Side-chain edits in a nanobody designed against YacC

The surface of YacC, from Morganellaceae, that this nanobody covered was mostly helical, with a stretch of loop alongside. It offered a mixture of aliphatic, aromatic, polar and charged side chains. All structures here were computed, and every change in binding was a prediction rather than a measurement.

Target sequence: MRKITLFIYVLALFGFTHPAKALSESQAEDLADLTAIYIYLKHDCGYDKIQNTQIQRAIVYFAQRQKWDLSNYDNQLMLKLNQLGYDDLKGINLPNEFKCRSLARNFLSLLTYVK

Starting nanobody, numbered sequentially along the chain: EVQLVESGGGLVQPGGSLRLSCAASGFTFSDYLMSWVRQAPGKGLEWVADIDGEDDSTYYVDSVKGRFTISRDNAKKSLYLQMNSLRAEDTAVYYCARLELNEGMSLFLFHRGQGTLVTVSS

Co-folded model of the target and the binder:
Amino acid sequence: MRKITLFIYVLALFGFTHPAKALSESQAEDLADLTAIYIYLKHDCGYDKIQNTQIQRAIVYFAQRQKWDLSNYDNQLMLKLNQLGYDDLKGINLPNEFKCRSLARNFLSLLTYVK
Amino acid sequence: EVQLVESGGGLVQPGGSLRLSCAASGFTFSDYLMSWVRQAPGKGLEWVADIDGEDDSTYYVDSVKGRFTISRDNAKKSLYLQMNSLRAEDTAVYYCARLELNEGMSLFLFHRGQGTLVTVSS
């Protein structure tokens, strides 16, 4: 299987076919988690001035920096992956102030870049 | 049904200009962040520019800043991309895209049209 897949990629490199690199299920899960983090920061952590536009831009910017190919972005798959998002963050048994500081430290700066 | 129909692509020489248009239907156009995305032959999608429906704020990828201008007309439900100083690396299929954040489901949604081809060649 892997050697057959590599053979297809070699043919694509020679210009006979160009299979699009697809967003993996793991990468789609990561985008869903990133979405949930920003919604949590906005609604549960007091960052109520975060605009939905900033969140949307941050998600796209993150994917592009990771060189993830969004050409196969599937809204039905994202609905399927949604179940672990915001409610999972809310359900973590830690003080909310600790969750908010940790999330802000790790993710808030991306929003200021895409302003 | 959400529909996005791109037009205005074609063949142009380096240094030239094109204006792309997107006709939107099936949704309240002014409520959404709208984007132009492109896909060069054999490459992945690249977000080129976007424009907010509320305040018309814009964002551009670095490679097009100063050369491309995104705009919208909410009354005509239309999105535009003015492309100036075109280069060979701008050759791509250009898609009009609607971005949506569903806060209630923690869900980011992406819709695009069928695209319009821009070829920049001597």
């Amino acid at each position: 299987m892997r050697k057959i897949t590599l053979f297809i990629y070699v043919l694509a490199l020679f210009g006979f076919t160009h299979p699009a690199k697809a967003l993996s299920e793991s990468q789609a899960e990561d985008l869903a988690d990133l979405t949930a983090i920003y919604i949590y920061l906005k609604h549960d952590c007091g960052y109520d001035k975060i605009q939905n536009t900033q969140i949307q831009r941050a998600i796209v910017y993150f994917a592009q920096r990771q060189k993830w190919d969004l050409s196969n972005y599937d809204n039905q798959l994202m609905l399927k992956l949604n179940q672990l998002g915001y409610d999972d963050l809310k359900g973590i048994n830690l003080p909310n102030e600790f969750k908010c500081r940790s999330l802000a430290r790790n993710f808030l700066s991306l929003l200021t870049y895409v302003k | 049904e959400v529909q996005l129909v791109e037009s205005g692509g074609g063949l142009v020489q380096p240094g030239g200009s094109l204006r792309l248009s997107c006709a939107a239907s099936g949704f309240t156009f002014s409520d959404y962040l709208m984007s132009w995305v492109r896909q060069a032959p054999g490459k992945g999608l690249e977000w080129v520019a976007d424009i907010d429906g509320e305040d018309d704020s814009t964002y551009y990828v670095d490679s097009v800043k100063g050369r491309f201008t995104i705009s919208r007309d909410n009354a005509k439900k239309s999105l535009y991309l003015q492309m100036n100083s075109l280069r060979a690396e701008d050759t791509a299929v250009y898609y009009c895209a609607r971005l949506e954040l569903n806060e209630g489901m923690s869900l980011f949604l992406f819709h695009r049209g069928q695209g319009t081809l821009v070829t920049v060649s001597s």

In the starting model, the nanobody's CDR1 and CDR2 loops met the target helix bearing Thr53, Gln56 and Arg57. Its framework lay against target Val60, Gln64 and the loop from Asp69 to Ser71, while CDR3 reached across to target Lys42, Tyr73 and Tyr86. This design was the first running best, and each mutant was made from the running best and compared with it.

The S57A mutant, in CDR2, scored below the starting design. Binder Ser57 had hydrogen-bonded to target Arg57 through both side chain and backbone. Alanine lacks the hydroxyl, whose loss may have been the cost, but the mutant could not be placed reliably enough to tell.

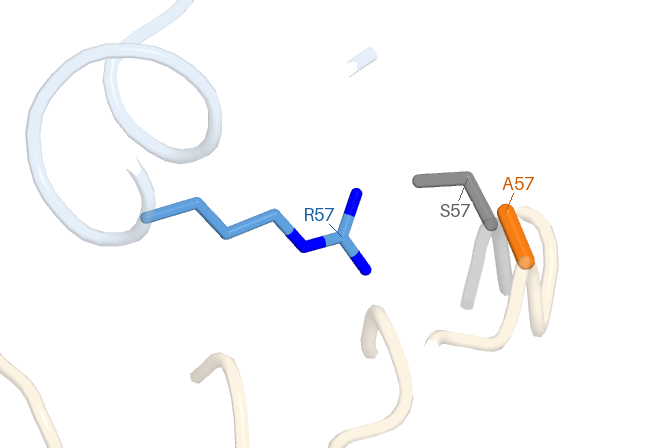
Close-up of S57A with target Arg57, showing the old side chain in gray, the new one in orange and the target in blue. The close-ups each come from a single predicted structure, whose polar contacts are dashed; the text goes by what most predictions agree on, which may be fewer bonds.

With F108Y in CDR3, the nanobody was predicted to bind far worse. Binder Phe108 had rested against target Gln56, Ile59 and Tyr73, with a backbone hydrogen bond to Tyr73. The mutant gave no trustworthy model of the complex. Tyrosine adds only a hydroxyl, so the site probably lacked either room or a partner for a polar group at the ring's tip.

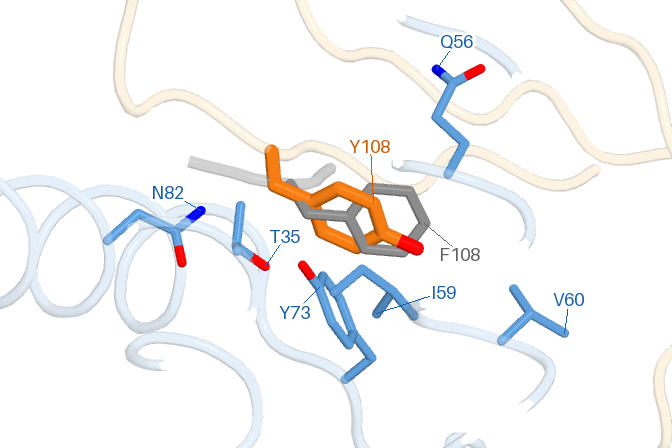
F108Y among target Thr35, Gln56, Ile59, Val60, Tyr73 and Asn82.

The CDR3 edits S106F and L107K, made together, were favored by the calculation. Binder Ser106 had touched target Tyr86, whereas phenylalanine also reached Ile39, Asn82 and Gln83 and made a backbone hydrogen bond to Asn82. Binder Lys107 kept the leucine's contact with target Leu79, as lysine's long hydrocarbon stem allows. Some contacts elsewhere lapsed, including the hydrogen bond from binder His111 to target Asn75. Wider packing at position 106 was a plausible benefit, but the edits were not separated, and both entered the running best.

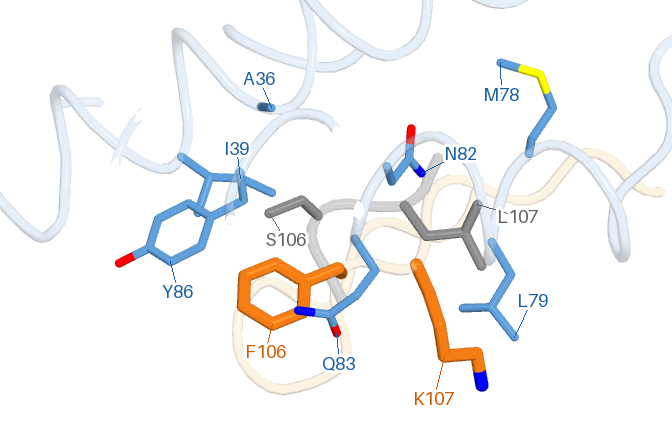
S106F and L107K with target residues including Ile39, Leu79, Asn82, Gln83 and Tyr86.

E100N, also in CDR3, scored above the running best and was kept. Both glutamate and asparagine only grazed target Gln56, so direct contact did not explain the gain. Binder Leu101 acquired a backbone hydrogen bond to target Gln56, and binder Leu33 moved from that residue to Thr53 and Arg57. Removing the charge may have let the loops settle differently.

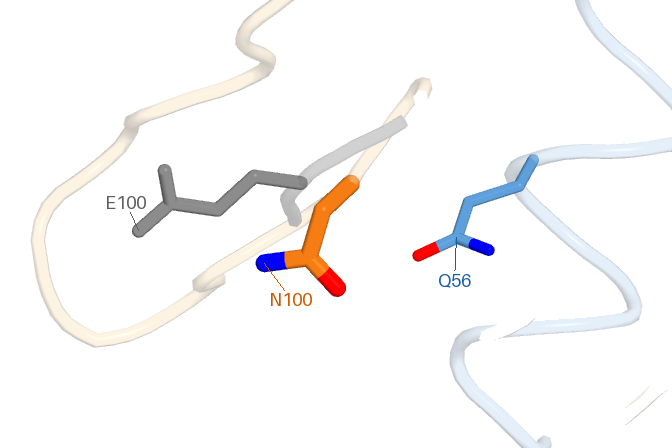
E100N beside target Gln56.

The CDR3 mutant F110Y was expected to be a much weaker binder. Binder Phe110 had lain against target Tyr73 and made a backbone hydrogen bond to Asn75. In the mutant the nanobody sat differently on YacC, and the tyrosine instead touched and hydrogen-bonded to target Asp88. That new bond apparently did not repay the loss of the original arrangement.

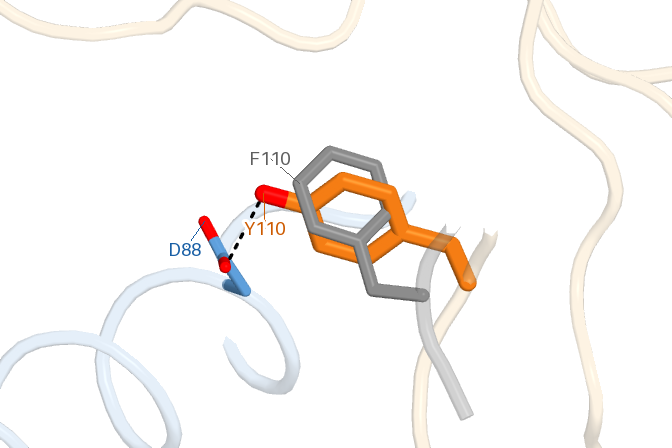
F110Y with target Asp88, the old binder laid onto the new pose.

L109T, the neighboring edit, was predicted to bind better and was carried forward. Threonine touched target Asn75 just as leucine had. Elsewhere, binder Asp52 gained a hydrogen bond to target Thr53, while binder Trp47 lost its backbone bond to target Gln64. A small polar side chain may have suited the asparagine's surroundings better, although the contacts left the cause uncertain.

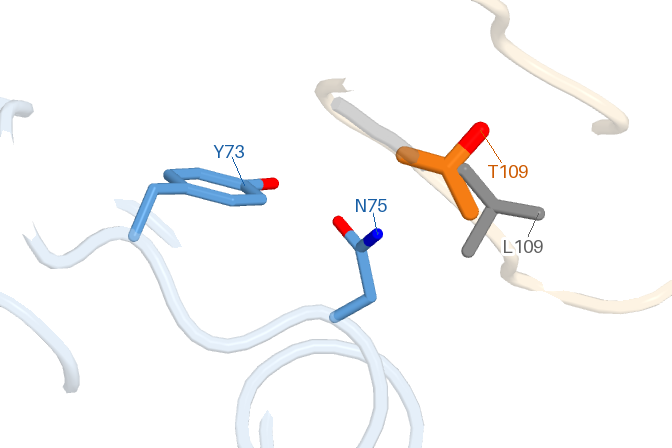
L109T with target Tyr73 and Asn75.

F110Y was then made on the Thr109 background, where it scored far below the running best. This time tyrosine preserved the packing on target Tyr73 and the backbone bond to Asn75. In the framework, Trp47 recovered its bond to target Gln64, but Arg112 lost its hydrogen bond to the backbone of target Ser71. Such modest changes hardly accounted for the penalty, which may have reflected the cost of taking a hydroxyl out of water without giving it a partner.

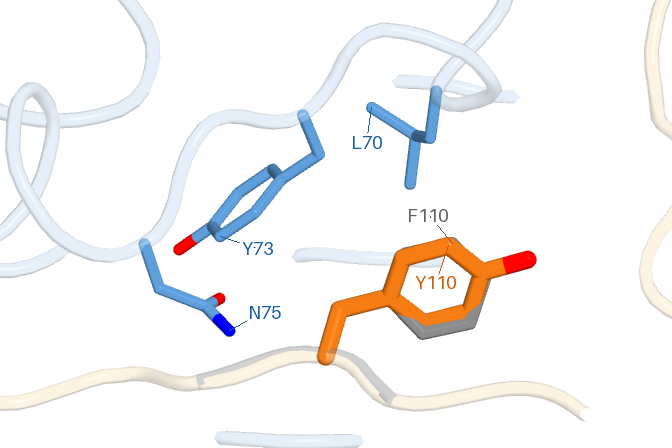
F110Y with target Leu70, Tyr73 and Asn75.

The CDR3 edit L101T was strongly disfavored by the calculation. Binder Leu101 had nestled against target Asn52, Ile55 and Gln56, whereas threonine retained only a backbone hydrogen bond to Asn52. The nanobody shifted, and its Glu103 lost the salt bridge to target Lys42 and its contacts with His43. Leucine's longer nonpolar side chain seemed both to cover the helix and to hold this part of the loop in position.

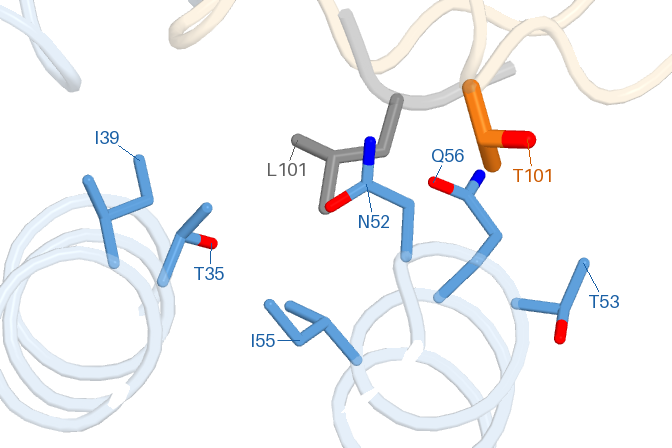
L101T with target residues including Asn52, Ile55 and Gln56.

Combining N100D with F110Y gave a mutant predicted to bind far worse. Binder Asp100, like asparagine, scarcely reached target Gln56. Binder Tyr110 kept the contacts with target Tyr73 and Asn75, and binder Arg112 again lost its bond to target Ser71. Because F110Y had been very costly alone, the effect of restoring a negative charge at position 100 could not be judged.

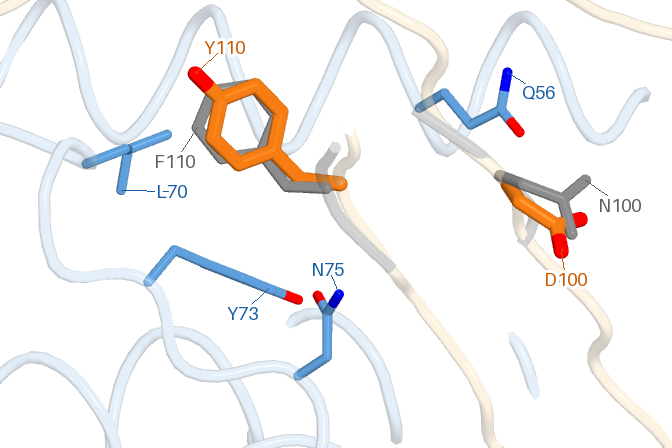
N100D and F110Y with target Gln56, Leu70, Tyr73 and Asn75.

F108N scored far below the running best. In that design, the ring of binder Phe108 lay against target Thr35, Gln56 and Ile59, but asparagine found no lasting contact. The nanobody shifted, and its Leu101 lost backbone hydrogen bonds to target Asn52 and Gln56. A short amide appeared unable to replace the ring as a support for CDR3.

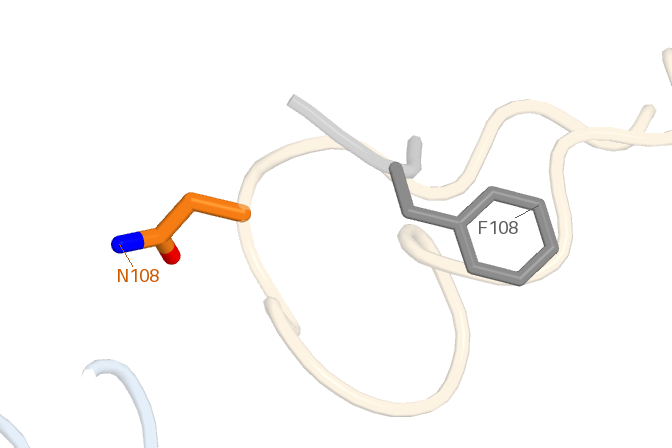
F108N, the old binder laid onto the new pose, with no target residue near enough to draw.

The F108I mutant was expected to be a weaker binder. Isoleucine kept the contact with target Thr35 and the backbone bond to Tyr73, but no longer packed against Gln56 or Ile59. Binder Met105 picked up contacts with target Ile39, His43 and Tyr86, while binder Glu103 lost its bonds to target Lys42 and His43. The penalty was milder than for asparagine, suggesting that a smaller hydrophobic group could do part of the ring's work.

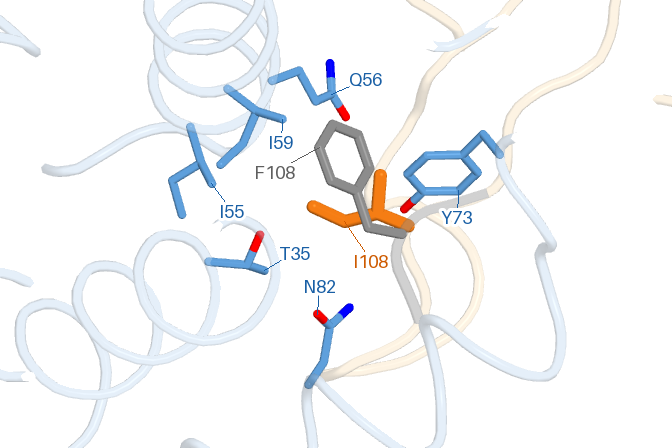
F108I with target residues including Thr35, Gln56, Ile59 and Tyr73.

D50Y in CDR2 and L99S in CDR3 were, as a pair, heavily disfavored by the calculation. Binder Asp50 had formed a salt bridge with target Arg57, while binder Leu99 had only brushed target Gln56 and Val60. No dependable placement emerged for the mutant. Replacing the charge partner of Arg57 with a bulky neutral ring was a likely cause, though the serine could also have contributed.

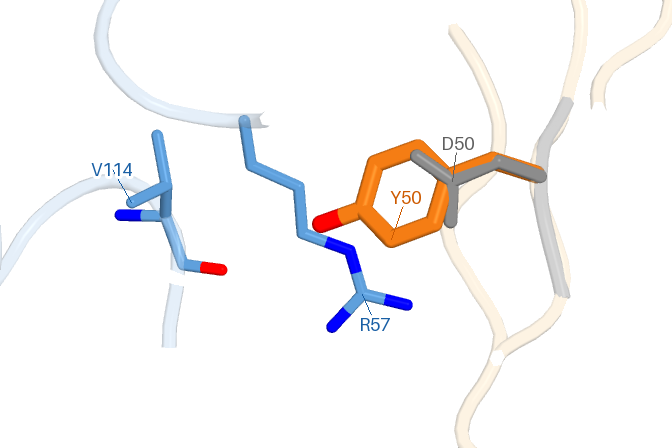
D50Y with target Arg57 and Val114, the mutant laid onto the earlier design's pose.

With F106G, the nanobody was predicted to bind much worse. Binder Phe106 had covered target Ile39, Gln83 and Tyr86 and made a backbone hydrogen bond to Asn82. Glycine made only glancing contact with target Ile39, Met78, Leu79 and Asn82. Removing the side chain probably left this partly hydrophobic patch uncovered, and may also have loosened the loop.

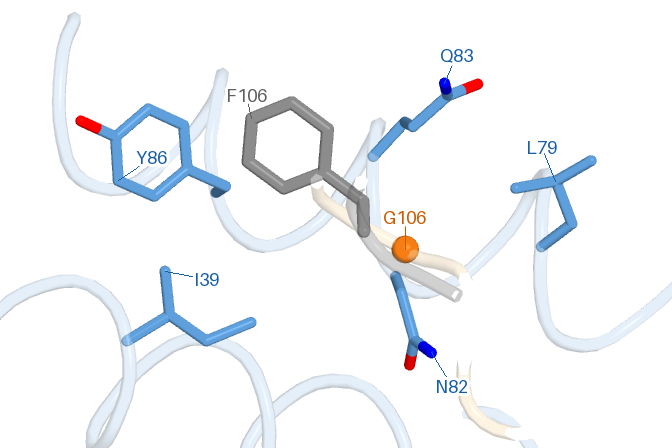
F106G with target Ile39, Leu79, Asn82, Gln83 and Tyr86.

The F108Q mutant scored far below the running best. Glutamine hydrogen-bonded to target Thr35 and kept the backbone bond to Tyr73, but the ring's packing against Thr35, Gln56 and Ile59 was gone. Binder Asp52, Glu103 and Arg112 also lost hydrogen bonds to the target. Taken with the other edits at position 108, this suggested a need for a large, wholly nonpolar side chain.

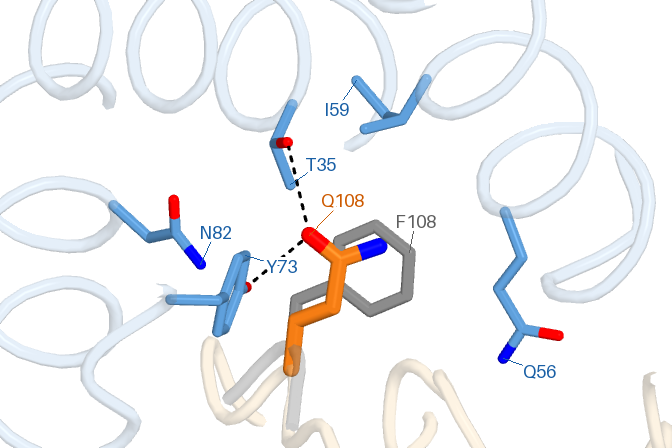
F108Q with target Thr35, Gln56, Ile59, Tyr73 and Asn82.

A mutant carrying L33I in CDR1 and S57Y in CDR2 was expected to be a far weaker binder. Binder Leu33 had touched target Thr53 and Arg57, but isoleucine reached only Thr53. Binder Tyr57 leaned on target Arg57 without the serine's hydrogen bonds, and binder Asp52 lost its bond to target Thr53. The result agreed with S57A in suggesting a role for serine's hydrogen bonding, but could not be assigned to either edit alone.

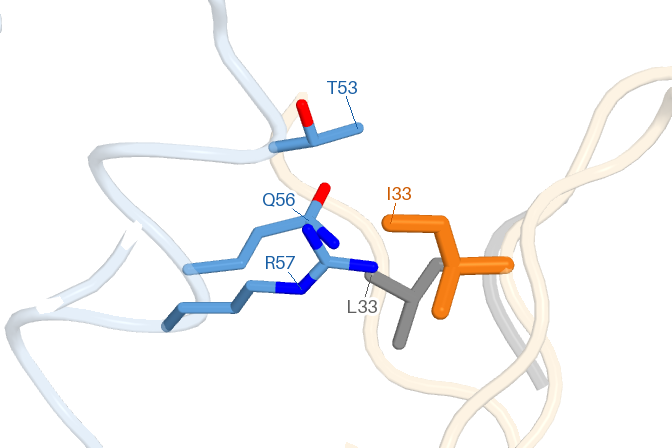
L33I with target Thr53, Gln56 and Arg57.

M105L, in CDR3, scored about level with the running best, and methionine was retained. Both side chains merely skimmed target Leu79. Exchanging similar hydrophobic residues at so lightly engaged a position apparently mattered little, even though binder Trp47 and Tyr59 gained contacts.

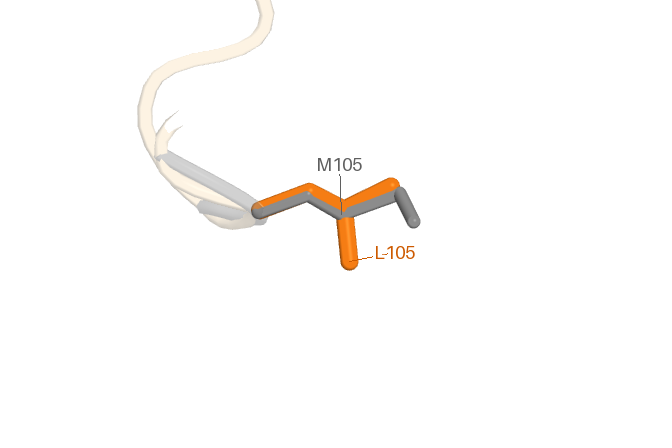
M105L, with no target residue near enough to draw.

L33I together with L99I was strongly disfavored by the calculation. Binder Ile33 now kept target Arg57 and lost Thr53. Binder Ile99 engaged more closely than leucine had, touching target Val60 and making a backbone hydrogen bond to Gln56. However, binder Glu103 and Arg112 lost their bonds to target His43 and Ser71, respectively. Isoleucine branches next to the backbone and may have strained either loop, but neither edit was tested alone.

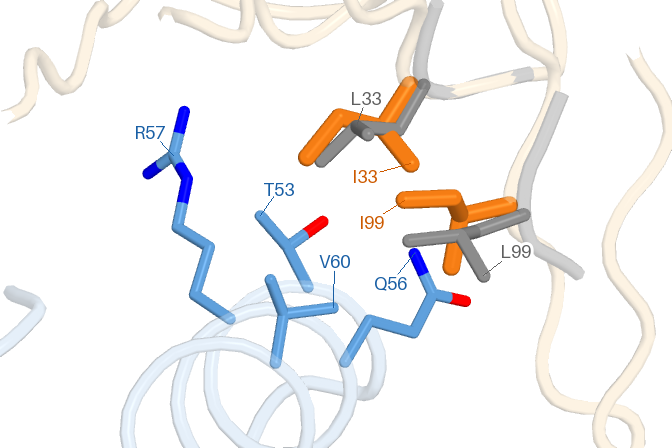
L33I and L99I with target Thr53, Gln56, Arg57 and Val60.

The F106V mutant was predicted to bind better and became the running best. Valine kept the contacts with target Ile39 and Tyr86 and the backbone bond to Asn82, and packed against Asn82 in place of Gln83. Binder Trp47 gained contacts with target Tyr61 and Gln64, although binder Leu101 lost its backbone hydrogen bonds. Read alongside serine and glycine, this suggested that the patch needed a hydrophobic side chain, and that a compact one fitted more easily than a ring.

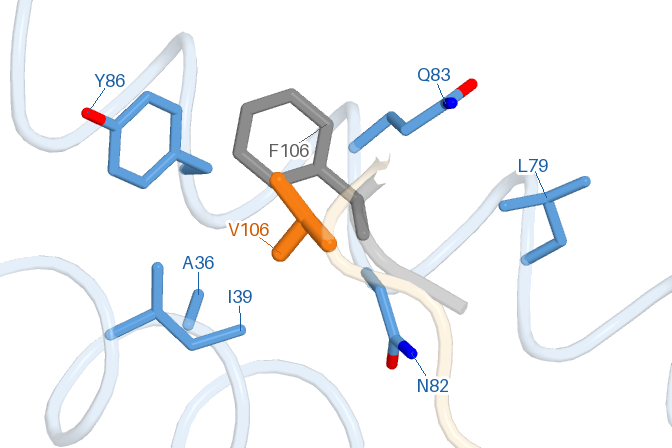
F106V with target residues including Ile39, Asn82, Gln83 and Tyr86.

E103Y, in CDR3, scored far below this running best. Binder Glu103 had formed a salt bridge with target Lys42 and hydrogen bonds with His43 and Asn52. Tyrosine spread farther, reaching target Ile39 and Ile55, but of those polar bonds it kept only the one to Asn52. Binder Met105 also lost a backbone bond to target Gln83. The added packing seemed a poor exchange for a complementary charge.

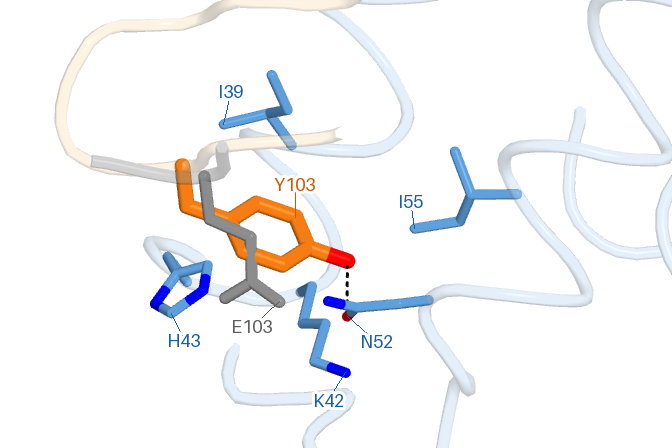
E103Y with target Ile39, Lys42, His43, Asn52 and Ile55.

The best design overall differed from the start by E100N, S106V, L107K and L109T, all in CDR3. It was predicted to bind far better than the starting nanobody, and its interface was modelled with confidence.

Final sequence: EVQLVESGGGLVQPGGSLRLSCAASGFTFSDYLMSWVRQAPGKGLEWVADIDGEDDSTYYVDSVKGRFTISRDNAKKSLYLQMNSLRAEDTAVYYCARLNLNEGMVKFTFHRGQGTLVTVSS

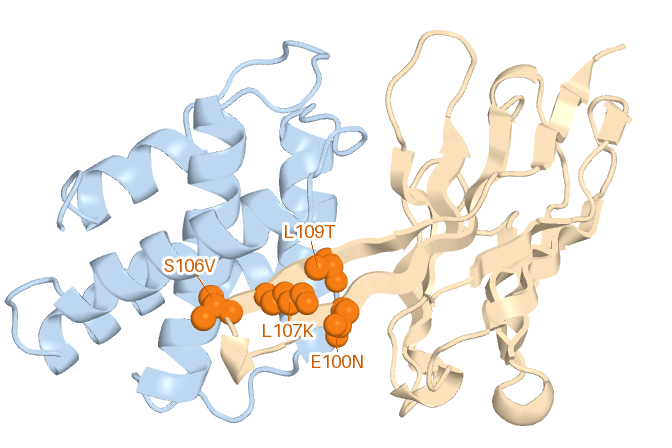
The whole final complex, with YacC in pale blue, the nanobody in pale orange and the side chains that differ from the start as orange spheres.

Against this surface of YacC, the predictions favored a CDR3 with closely fitted nonpolar side chains. These were leucine at 101 against target Asn52, Ile55 and Gln56, valine at 106 against target Ile39 and Tyr86, phenylalanine at 108 against target Gln56 and Ile59, and phenylalanine at 110 against target Tyr73. Around them, the favored polar residues were glutamate at 103 for target Lys42 and His43, and serine at 57 for target Arg57, joined by aspartate at 50 on the evidence of a paired edit. Neutral polar residues were preferred at binder positions 100 and 109, lysine at 107 was supported only as part of a pair, and position 105 accepted methionine or leucine.

The predictions disfavored adding a hydroxyl to either phenylalanine, placing a smaller or polar residue at 108, shortening 101 to threonine and removing the side chain at 106. They also went against mutants that put tyrosine in place of the binder's polar partners for target Lys42 and Arg57, even where the ring touched more of the target.